User: An arginine stands on a helical face of the DnaA N-terminal domain-containing protein from Gemmatimonadota, and a nanobody is modelled against it. What holds the two together at the outset? Numbering runs straight along each chain.
Target: MTMIPTRWRTLVHDQLESAQRRAQQAERHLADDDGGRALQEAYPAVVAGATIRVWIESPPWQHVMTPEAMHRRVQENLPSLFAALAGMDVQQVLTSPWRTTDARKYVVEARGFIDATAELTAPWLAQK
Starting nanobody: QVQLQESGGGLVQAGGSLRLSCAASGTDVSINAMGWYRQAPGKQREWVAGIFTSGKKVYADFVKGRFTISRDNAKNTVFLQMNSLKPEDTAVYYCNRETVTEFLEELPWGKGTQVTVSS

In silico complex, binder last:
């Protein structure tokens, strides 16, 4: 039986809800034919989801991790399309023009990733 | 470029009050979970309080109702109201985002603000 401190339970819940809202905003930007803004919402949402997955594997109240190790672990948890972006100059990529048709693949992957992360997180958050 | 500037510390007698401020630039306190931390000499930095994007507030157990975290989104500023101060609250106080890396980078720490509580 693992007790999750209130701080971390609240932070995970807050960040998951924020990621879900960002995914919804990304979908709205696609509907408005703004692929660039859609990507700008989707990327931080996916990073938050990947971060939560690392925390489930190595709970932060039990494990001290260097920023470098944390960065590596988060990148290992990114979904395929976003992992490929992480090997590039991310700020330059996110601020470049994006066609809606190209951006849609990323937004679809982001939504699926965040939904799957929510499913993984639910039993973890339910622990008492 | 993110900068965090803490202020409002000082010397106060036990039982007294102080209000700390954290002015942020380059990051938006309304869309990030924000927290206060403290570090006493010879000790590790420890979490004190957090305010989350929902507006929910959470406190470390040692606070026991004495401190209140808040924020002013228009001023991009986070506050910590500290009442009923005790000598063991003596520390340098810092603000930062809660430990989630939005872009795989942790925000740099500010200089902090010294709180000294005399008995």
């Amino acid at each position: 039986m693992t007790m999750i401190p209130t701080r971390w339970r609240t932070l995970v819940h807050d960040q998951l809800e924020s990621a879900q809202r960002r995914a919804q905003q990304a979908e709205r930007h696609l509907a408005d034919d703004d692929g660039g803004r859609a990507l700008q919402e989707a990327y931080p949402a996916v990073v938050a989801g990947a971060t939560i997955r690392v925390w489930i594997e190595s709970p932060p109240w039990q494990h001290v991790m260097t920023p470098e190790a944390m960065h590596r672990r988060v990148q290992e948890n990114l979904p395929s399309l976003f992992a490929a972006l992480a090997g590039m100059d991310v700020q330059q990529v996110l601020t470049s023009p994006w066609r809606t048709t190209d951006a849609r693949k990323y937004v679809v992957e982001a939504r699926g990733f965040i939904d799957a992360t929510a499913e993984l997180t639910a039993p973890w958050l339910a622990q008492k | 470029q993110v900068q965090l500037q803490e202020s409002g510390g000082g010397l106060v007698q036990a039982g007294g009050s102080l209000r700390l401020s954290c002015a942020a630039s380059g990051t938006d306190v309304s869309i990030n979970a924000m927290g206060w931390y403290r570090q006493a000499p010879g000790k590790q930095r420890e979490w004190v309080a957090g305010i989350f994007t929902s507006g929910k507030k959470v406190y470390a157990d040692f606070v026991k109702g004495r401190f209140t975290i808040s924020r002013d989104n228009a001023k991009n500023t986070v506050f910590l109201q500290m009442n009923s101060l005790k000598p063991e609250d003596t520390a340098v106080y810092y603000c930062n985002r809660e430990t989630v890396t939005e872009f795989l980078e942790e925000l740099p720490w500010g200089k902090g603000t010294q709180v000294t509580v005399s008995s």

Reply: The arginine is the target's R7, and the binder's E98, in CDR3, forms a salt bridge with it. In CDR2, the binder's F52 packs against the target's T10, L11 and D14, T53 hydrogen-bonds to D14, and V58 lies against T6 and T10. Further along CDR3, the binder's V100 meets the target's Q15 and W55, while L104 reaches V47, H71 and V74. Every structure and every outcome here is a computer prediction, with nothing measured at the bench.

User: Take A33 in the binder's CDR1. What does the mutation A33N do?

Reply: The candidate is predicted to bind far worse, so the starting design remains the baseline. A33 only grazes the target's L11, D14 and Q15. N33 has no reliably modelled position, so its contacts can't explain the drop. One inference is that a larger, polar side chain suits this tight spot poorly.

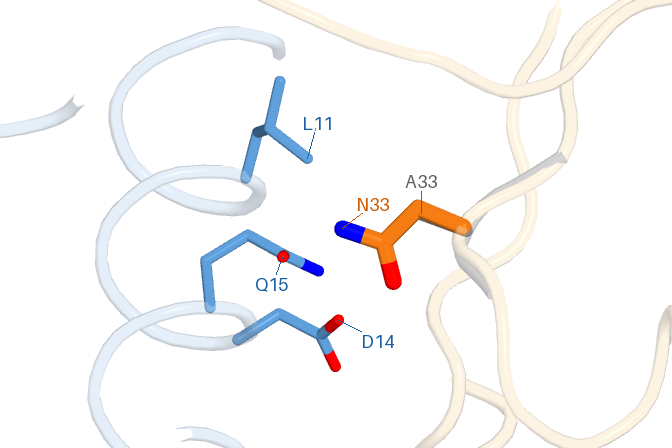
A33N in the binder, with the old side chain gray, the new one orange and the target's L11, D14 and Q15 blue. Dashes in these pictures mark polar contacts in a single prediction; the discussion ignores those that don't recur across predictions.

User: The next candidate joins a CDR2 mutation to a CDR3 one: S54A + T101M. How does it fare?

Reply: Predicted affinity is higher, and both mutations carry forward into a new baseline. At 54, the binder loses a backbone hydrogen bond to the target's D14, and A54 merely skims that residue. At 101, the threonine has no lasting contact, whereas M101 packs against the target's M70, H71 and V74. The new greasy contact probably outweighs the lost bond, but the two mutations were never separated, so neither can claim the gain.

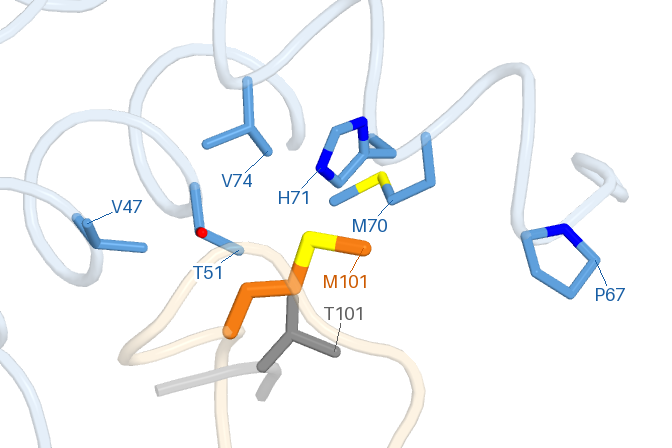
T101M in the binder, near the target's M70, H71 and V74.

User: Back to CDR1: what if the same alanine becomes valine, A33V?

Reply: This one is predicted to bind worse, and the baseline stands. V33 does pack against the target's L11 and D14, which A33 only grazed. But the whole pose shifts, and the binder's L104 gives up its contacts with the target's H71 and V74. A likely reading is that the extra bulk pushes the binder out of its preferred seat.

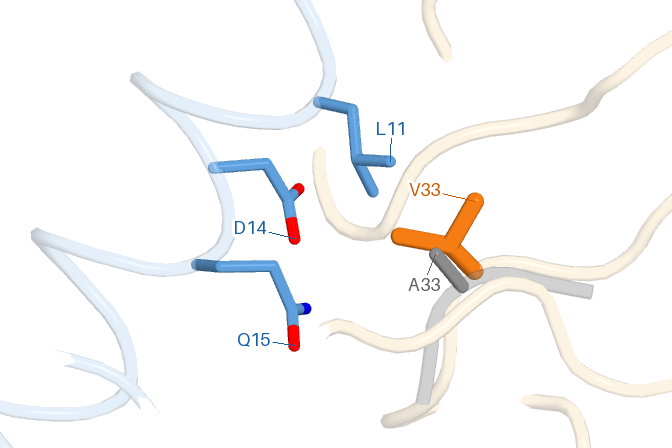
A33V in the binder, beside the target's L11, D14 and Q15.

User: V100 sits in the middle of CDR3. What follows from V100N?

Reply: Predicted affinity is lower, leaving the baseline as it was. V100 packs against the target's Q15, A48, T51 and W55, and N100 keeps no stable contact with any of them. The binder's T99 and Y37 pick up some contacts with the target, evidently not enough to compensate. Asparagine is polar, so it is probably a poor match for a largely nonpolar pocket.

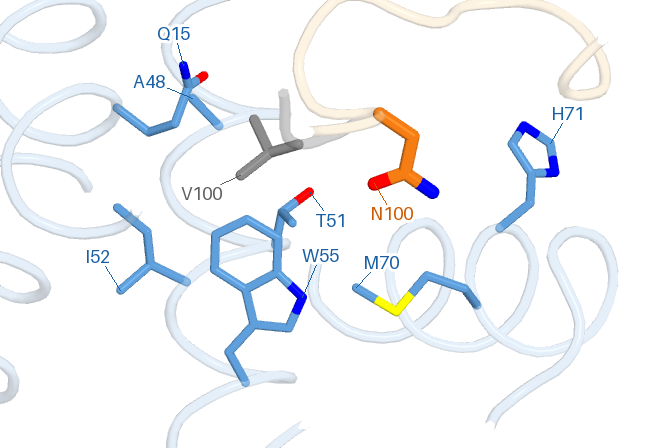
V100N in the binder, with the target's Q15, A48, T51 and W55 among the residues drawn.

User: And the CDR3 glutamate that faces the arginine, in the mutation E98W?

Reply: It is predicted to bind far worse, and E98 stays in the baseline. The glutamate has a salt bridge with the target's R7 and packs against L11. W98 cannot be placed with confidence, so its new surroundings are unknown. What is certain is that tryptophan carries no negative charge to pair with the arginine, which may account for much of the loss.

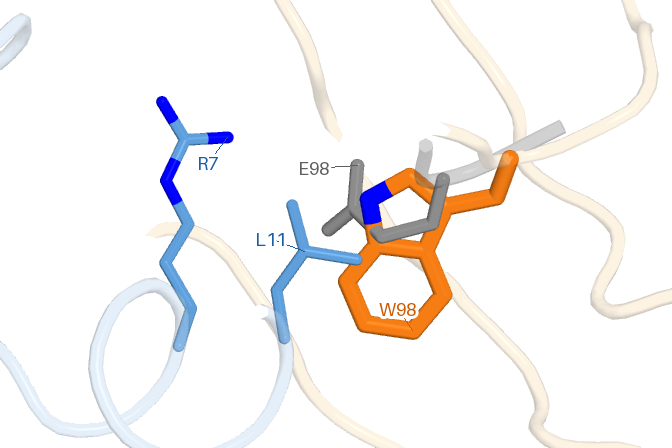
E98W in the binder, facing the target's R7 and L11.

User: Further along CDR3, does F103Y change anything?

Reply: Hardly: predicted affinity is about the same, and the baseline is kept. F103 packs against the target's Y43, P44 and L94, while Y103 does little more than brush V47. Since losing those contacts costs almost nothing, they were probably contributing little.

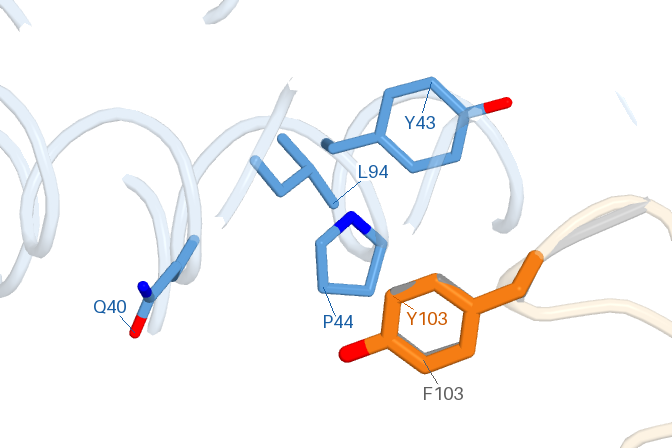
F103Y in the binder, near the target's Y43, P44 and L94.

User: The following candidate alters two CDR3 positions at once, T99G + L104Q. What happens?

Reply: The pair is predicted to bind worse, so neither mutation is kept. T99 hydrogen-bonds to the target's Q15, and G99 has only faint contacts. L104 packs against the target's H71, V74 and A86, but Q104 instead hydrogen-bonds to the backbone of M65. The pose moves too, and the binder's V100 loses Q15, A48 and W55. Trading a greasy side chain for a polar one may hurt, as may the loss of the threonine; this candidate can't say which matters more.

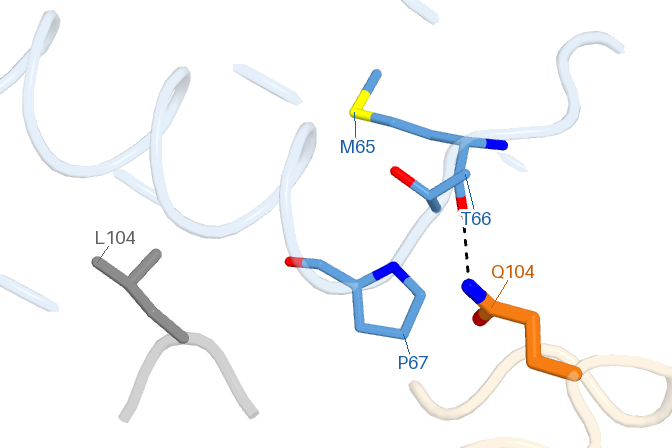
L104Q in the binder, close to the target's M65, T66 and P67.

User: V58 is at the edge of CDR2. What about V58T, a change of nearly the same size?

Reply: Even so, it is predicted to bind worse, and the baseline holds. V58 packs against the target's T6, R7 and T10, whereas T58 touches the same three only lightly. With shape almost unchanged, the added polarity is the likelier culprit. The binder's L104 also loses contacts with the target's H71 and V74.

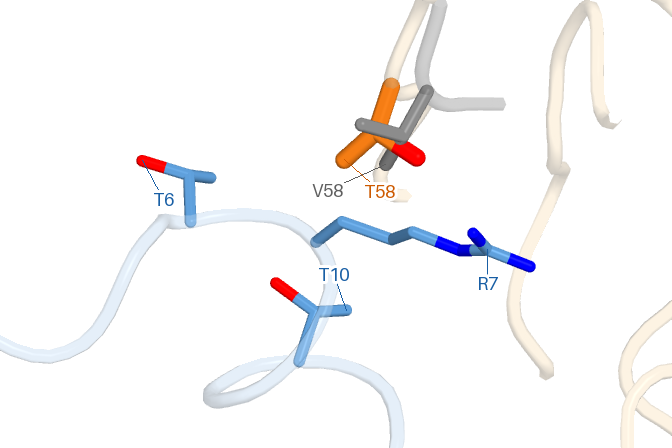
V58T in the binder, against the target's T6, R7 and T10.

User: Position 103 again, this time with the larger aromatic: F103W?

Reply: Here the candidate is predicted to bind better, and W103 joins the baseline. F103 lies against the target's Y43, P44 and L94. W103 instead packs against M70, H71 and V74 and hydrogen-bonds to T51. The binder's L104 gives up its own contacts with H71 and V74, so the tryptophan seems to take over that patch. Its broad aromatic surface, with one polar group, plausibly fills it well.

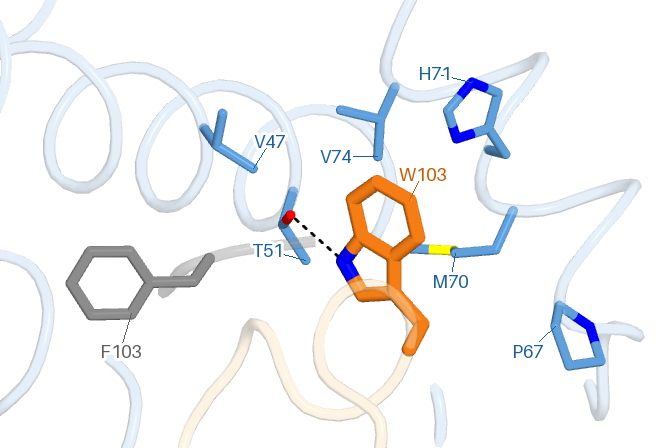
F103W in the binder, with the target's T51, M70, H71 and V74 among the residues drawn.

User: Now M101 in that baseline, which neighbours the new tryptophan's loop. What does M101W give?

Reply: Predicted affinity is far lower, and M101 stays. In the current baseline, the methionine packs against the target's P44, V47 and A48, while W101 just touches V47. Hydrogen bonds from the binder's T99 and from the backbone of V100 to the target's Q15 vanish as well. Tryptophan is probably too bulky here and disturbs its neighbours.

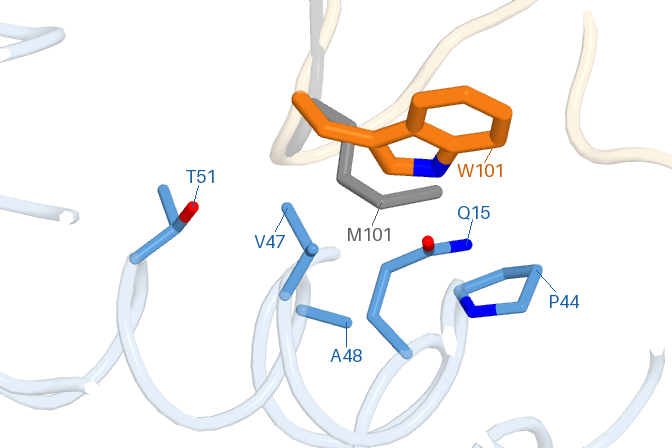
M101W in the binder, near the target's P44, V47 and A48.

User: What of a candidate that changes CDR2 and CDR3 together, F52I + E98T?

Reply: It is predicted to bind far worse, and the baseline keeps both original residues. F52 packs against the target's T10, L11 and D14, and E98 holds its salt bridge with R7. Neither replacement has a dependable modelled position. Losing the negative charge opposite R7 probably matters, but the joint test leaves the share due to F52I open.

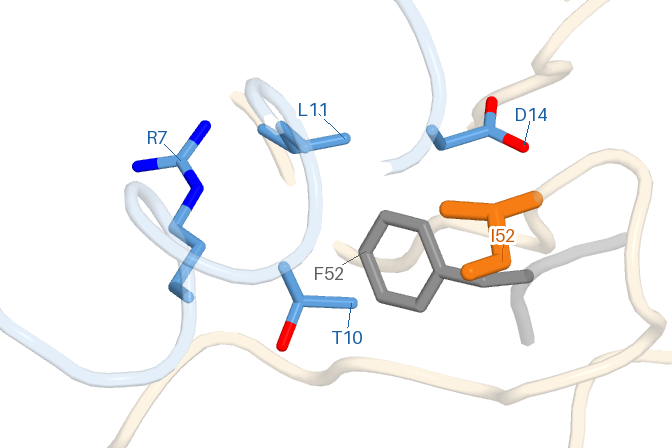
F52I in the binder, beside the target's T10, L11 and D14.

User: And position 52 alone, with a charged side chain: F52R?

Reply: This candidate is predicted to bind better, and R52 enters the baseline. R52 still packs against the target's T10, L11 and D14, as F52 does, and its side chain adds hydrogen bonds to T10 and to the backbone of R7. A few neighbouring contacts go, including V58 with the target's T6. A long, polar side chain apparently adds bonds here without giving up the packing.

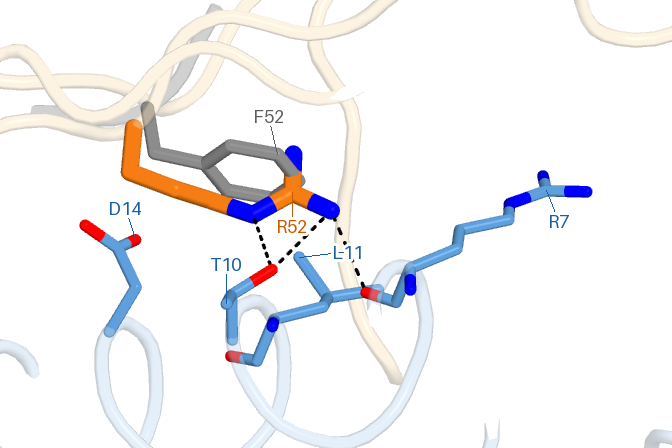
F52R in the binder, with the target's R7, T10, L11 and D14.

User: V100 once more, now as V100H?

Reply: The prediction is far worse binding, so the valine remains in the baseline. V100 packs against the target's L11, Q15, A48, T51, I52 and W55, and its backbone hydrogen-bonds to Q15. H100 has no trustworthy placement, so the contacts leave the cause open. A bulkier, more polar ring probably fits this nonpolar pocket badly.

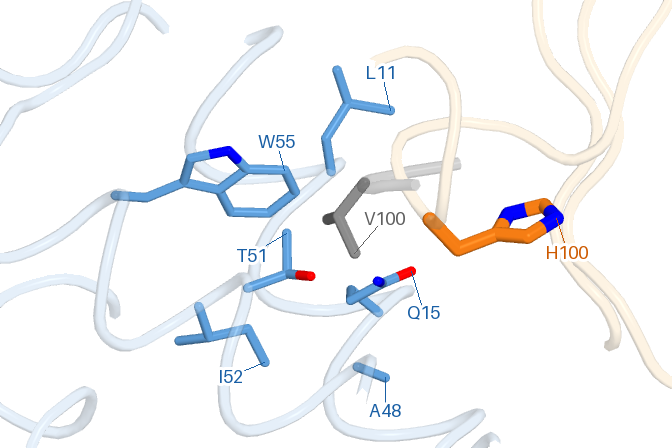
V100H in the binder, with the target's L11, Q15, A48, T51, I52 and W55.

User: Does a longer greasy side chain help in CDR1, as in A33L?

Reply: No, it is predicted to bind far worse, and A33 is retained. L33 packs against the target's L11 and D14, where the alanine barely reaches. Meanwhile the binder's E98 loses its contact with the target's L11, and V100 loses I52. The leucine's size probably crowds out better contacts.

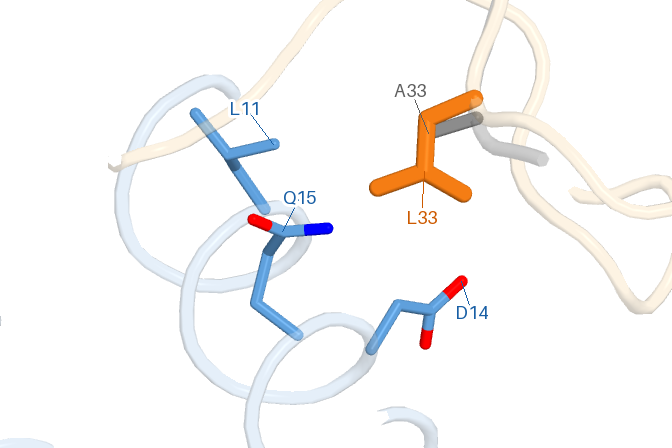
A33L in the binder, beside the target's L11, D14 and Q15.

User: And M101F, an aromatic smaller than tryptophan?

Reply: It too is predicted to bind worse, though not as drastically as M101W, and the baseline is unchanged. F101 keeps the methionine's contacts with the target's V47 and A48 and adds P44. The binder's V100, however, loses L11 and I52. A rigid ring may fit less easily than flexible methionine.

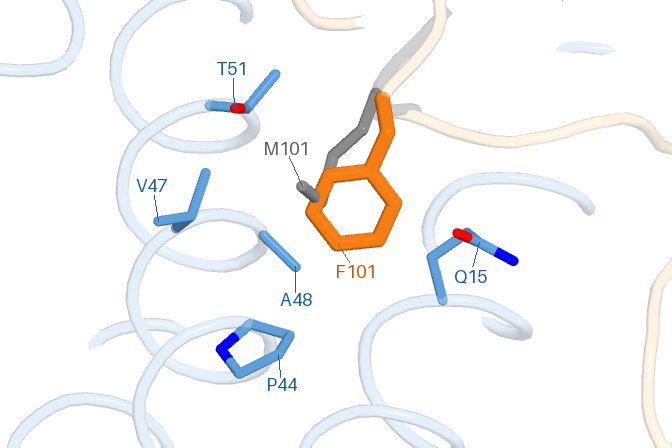
M101F in the binder, near the target's P44, V47 and A48.

User: Which design stands at the end, and how does it compare with the start?

Reply: The best is the baseline carrying F52R + S54A + T101M + F103W, predicted to bind far better than the starting nanobody. Whether it truly binds is unknown.
Final nanobody: QVQLQESGGGLVQAGGSLRLSCAASGTDVSINAMGWYRQAPGKQREWVAGIRTAGKKVYADFVKGRFTISRDNAKNTVFLQMNSLKPEDTAVYYCNRETVMEWLEELPWGKGTQVTVSS

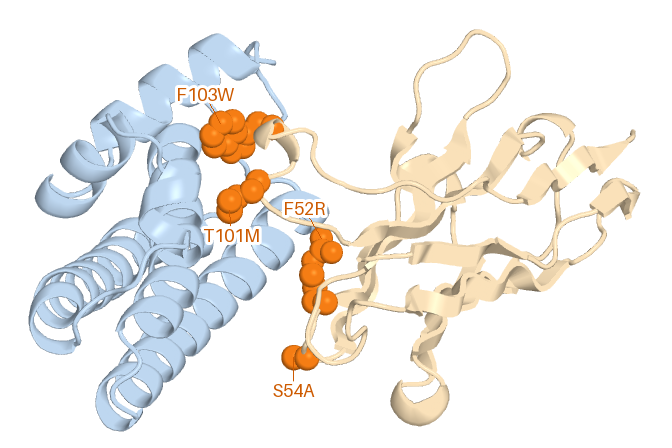
The whole complex, with the target pale blue, the binder pale orange and the side chains that differ from the start shown as orange spheres.

User: So what does this target want from a binder?

Reply: The predictions favor an acidic residue at binder position 98, facing the target's R7; both candidates without it fall far behind, though one also changes F52. Position 100 wants a compact, nonpolar side chain such as valine for the pocket around the target's A48, I52 and W55, and asparagine and histidine both do worse. Position 101 favors flexible, greasy methionine over phenylalanine or tryptophan, although its original gain came together with S54A. At 103, tryptophan suits the patch formed by the target's M70, H71 and V74, with T51 in hydrogen-bonding reach, while phenylalanine and tyrosine rank about level below it.

In CDR2, arginine at 52 combines packing with hydrogen bonds near the target's R7 and T10, and valine at 58 is preferred to threonine. In CDR1, position 33 should stay small: asparagine, valine and leucine all lower predicted affinity, even when they gain contact. The things to avoid are extra bulk at 33, polar side chains at 100, and loss of the negative charge at 98. Positions 99 and 104 remain uncertain, since they were changed only together.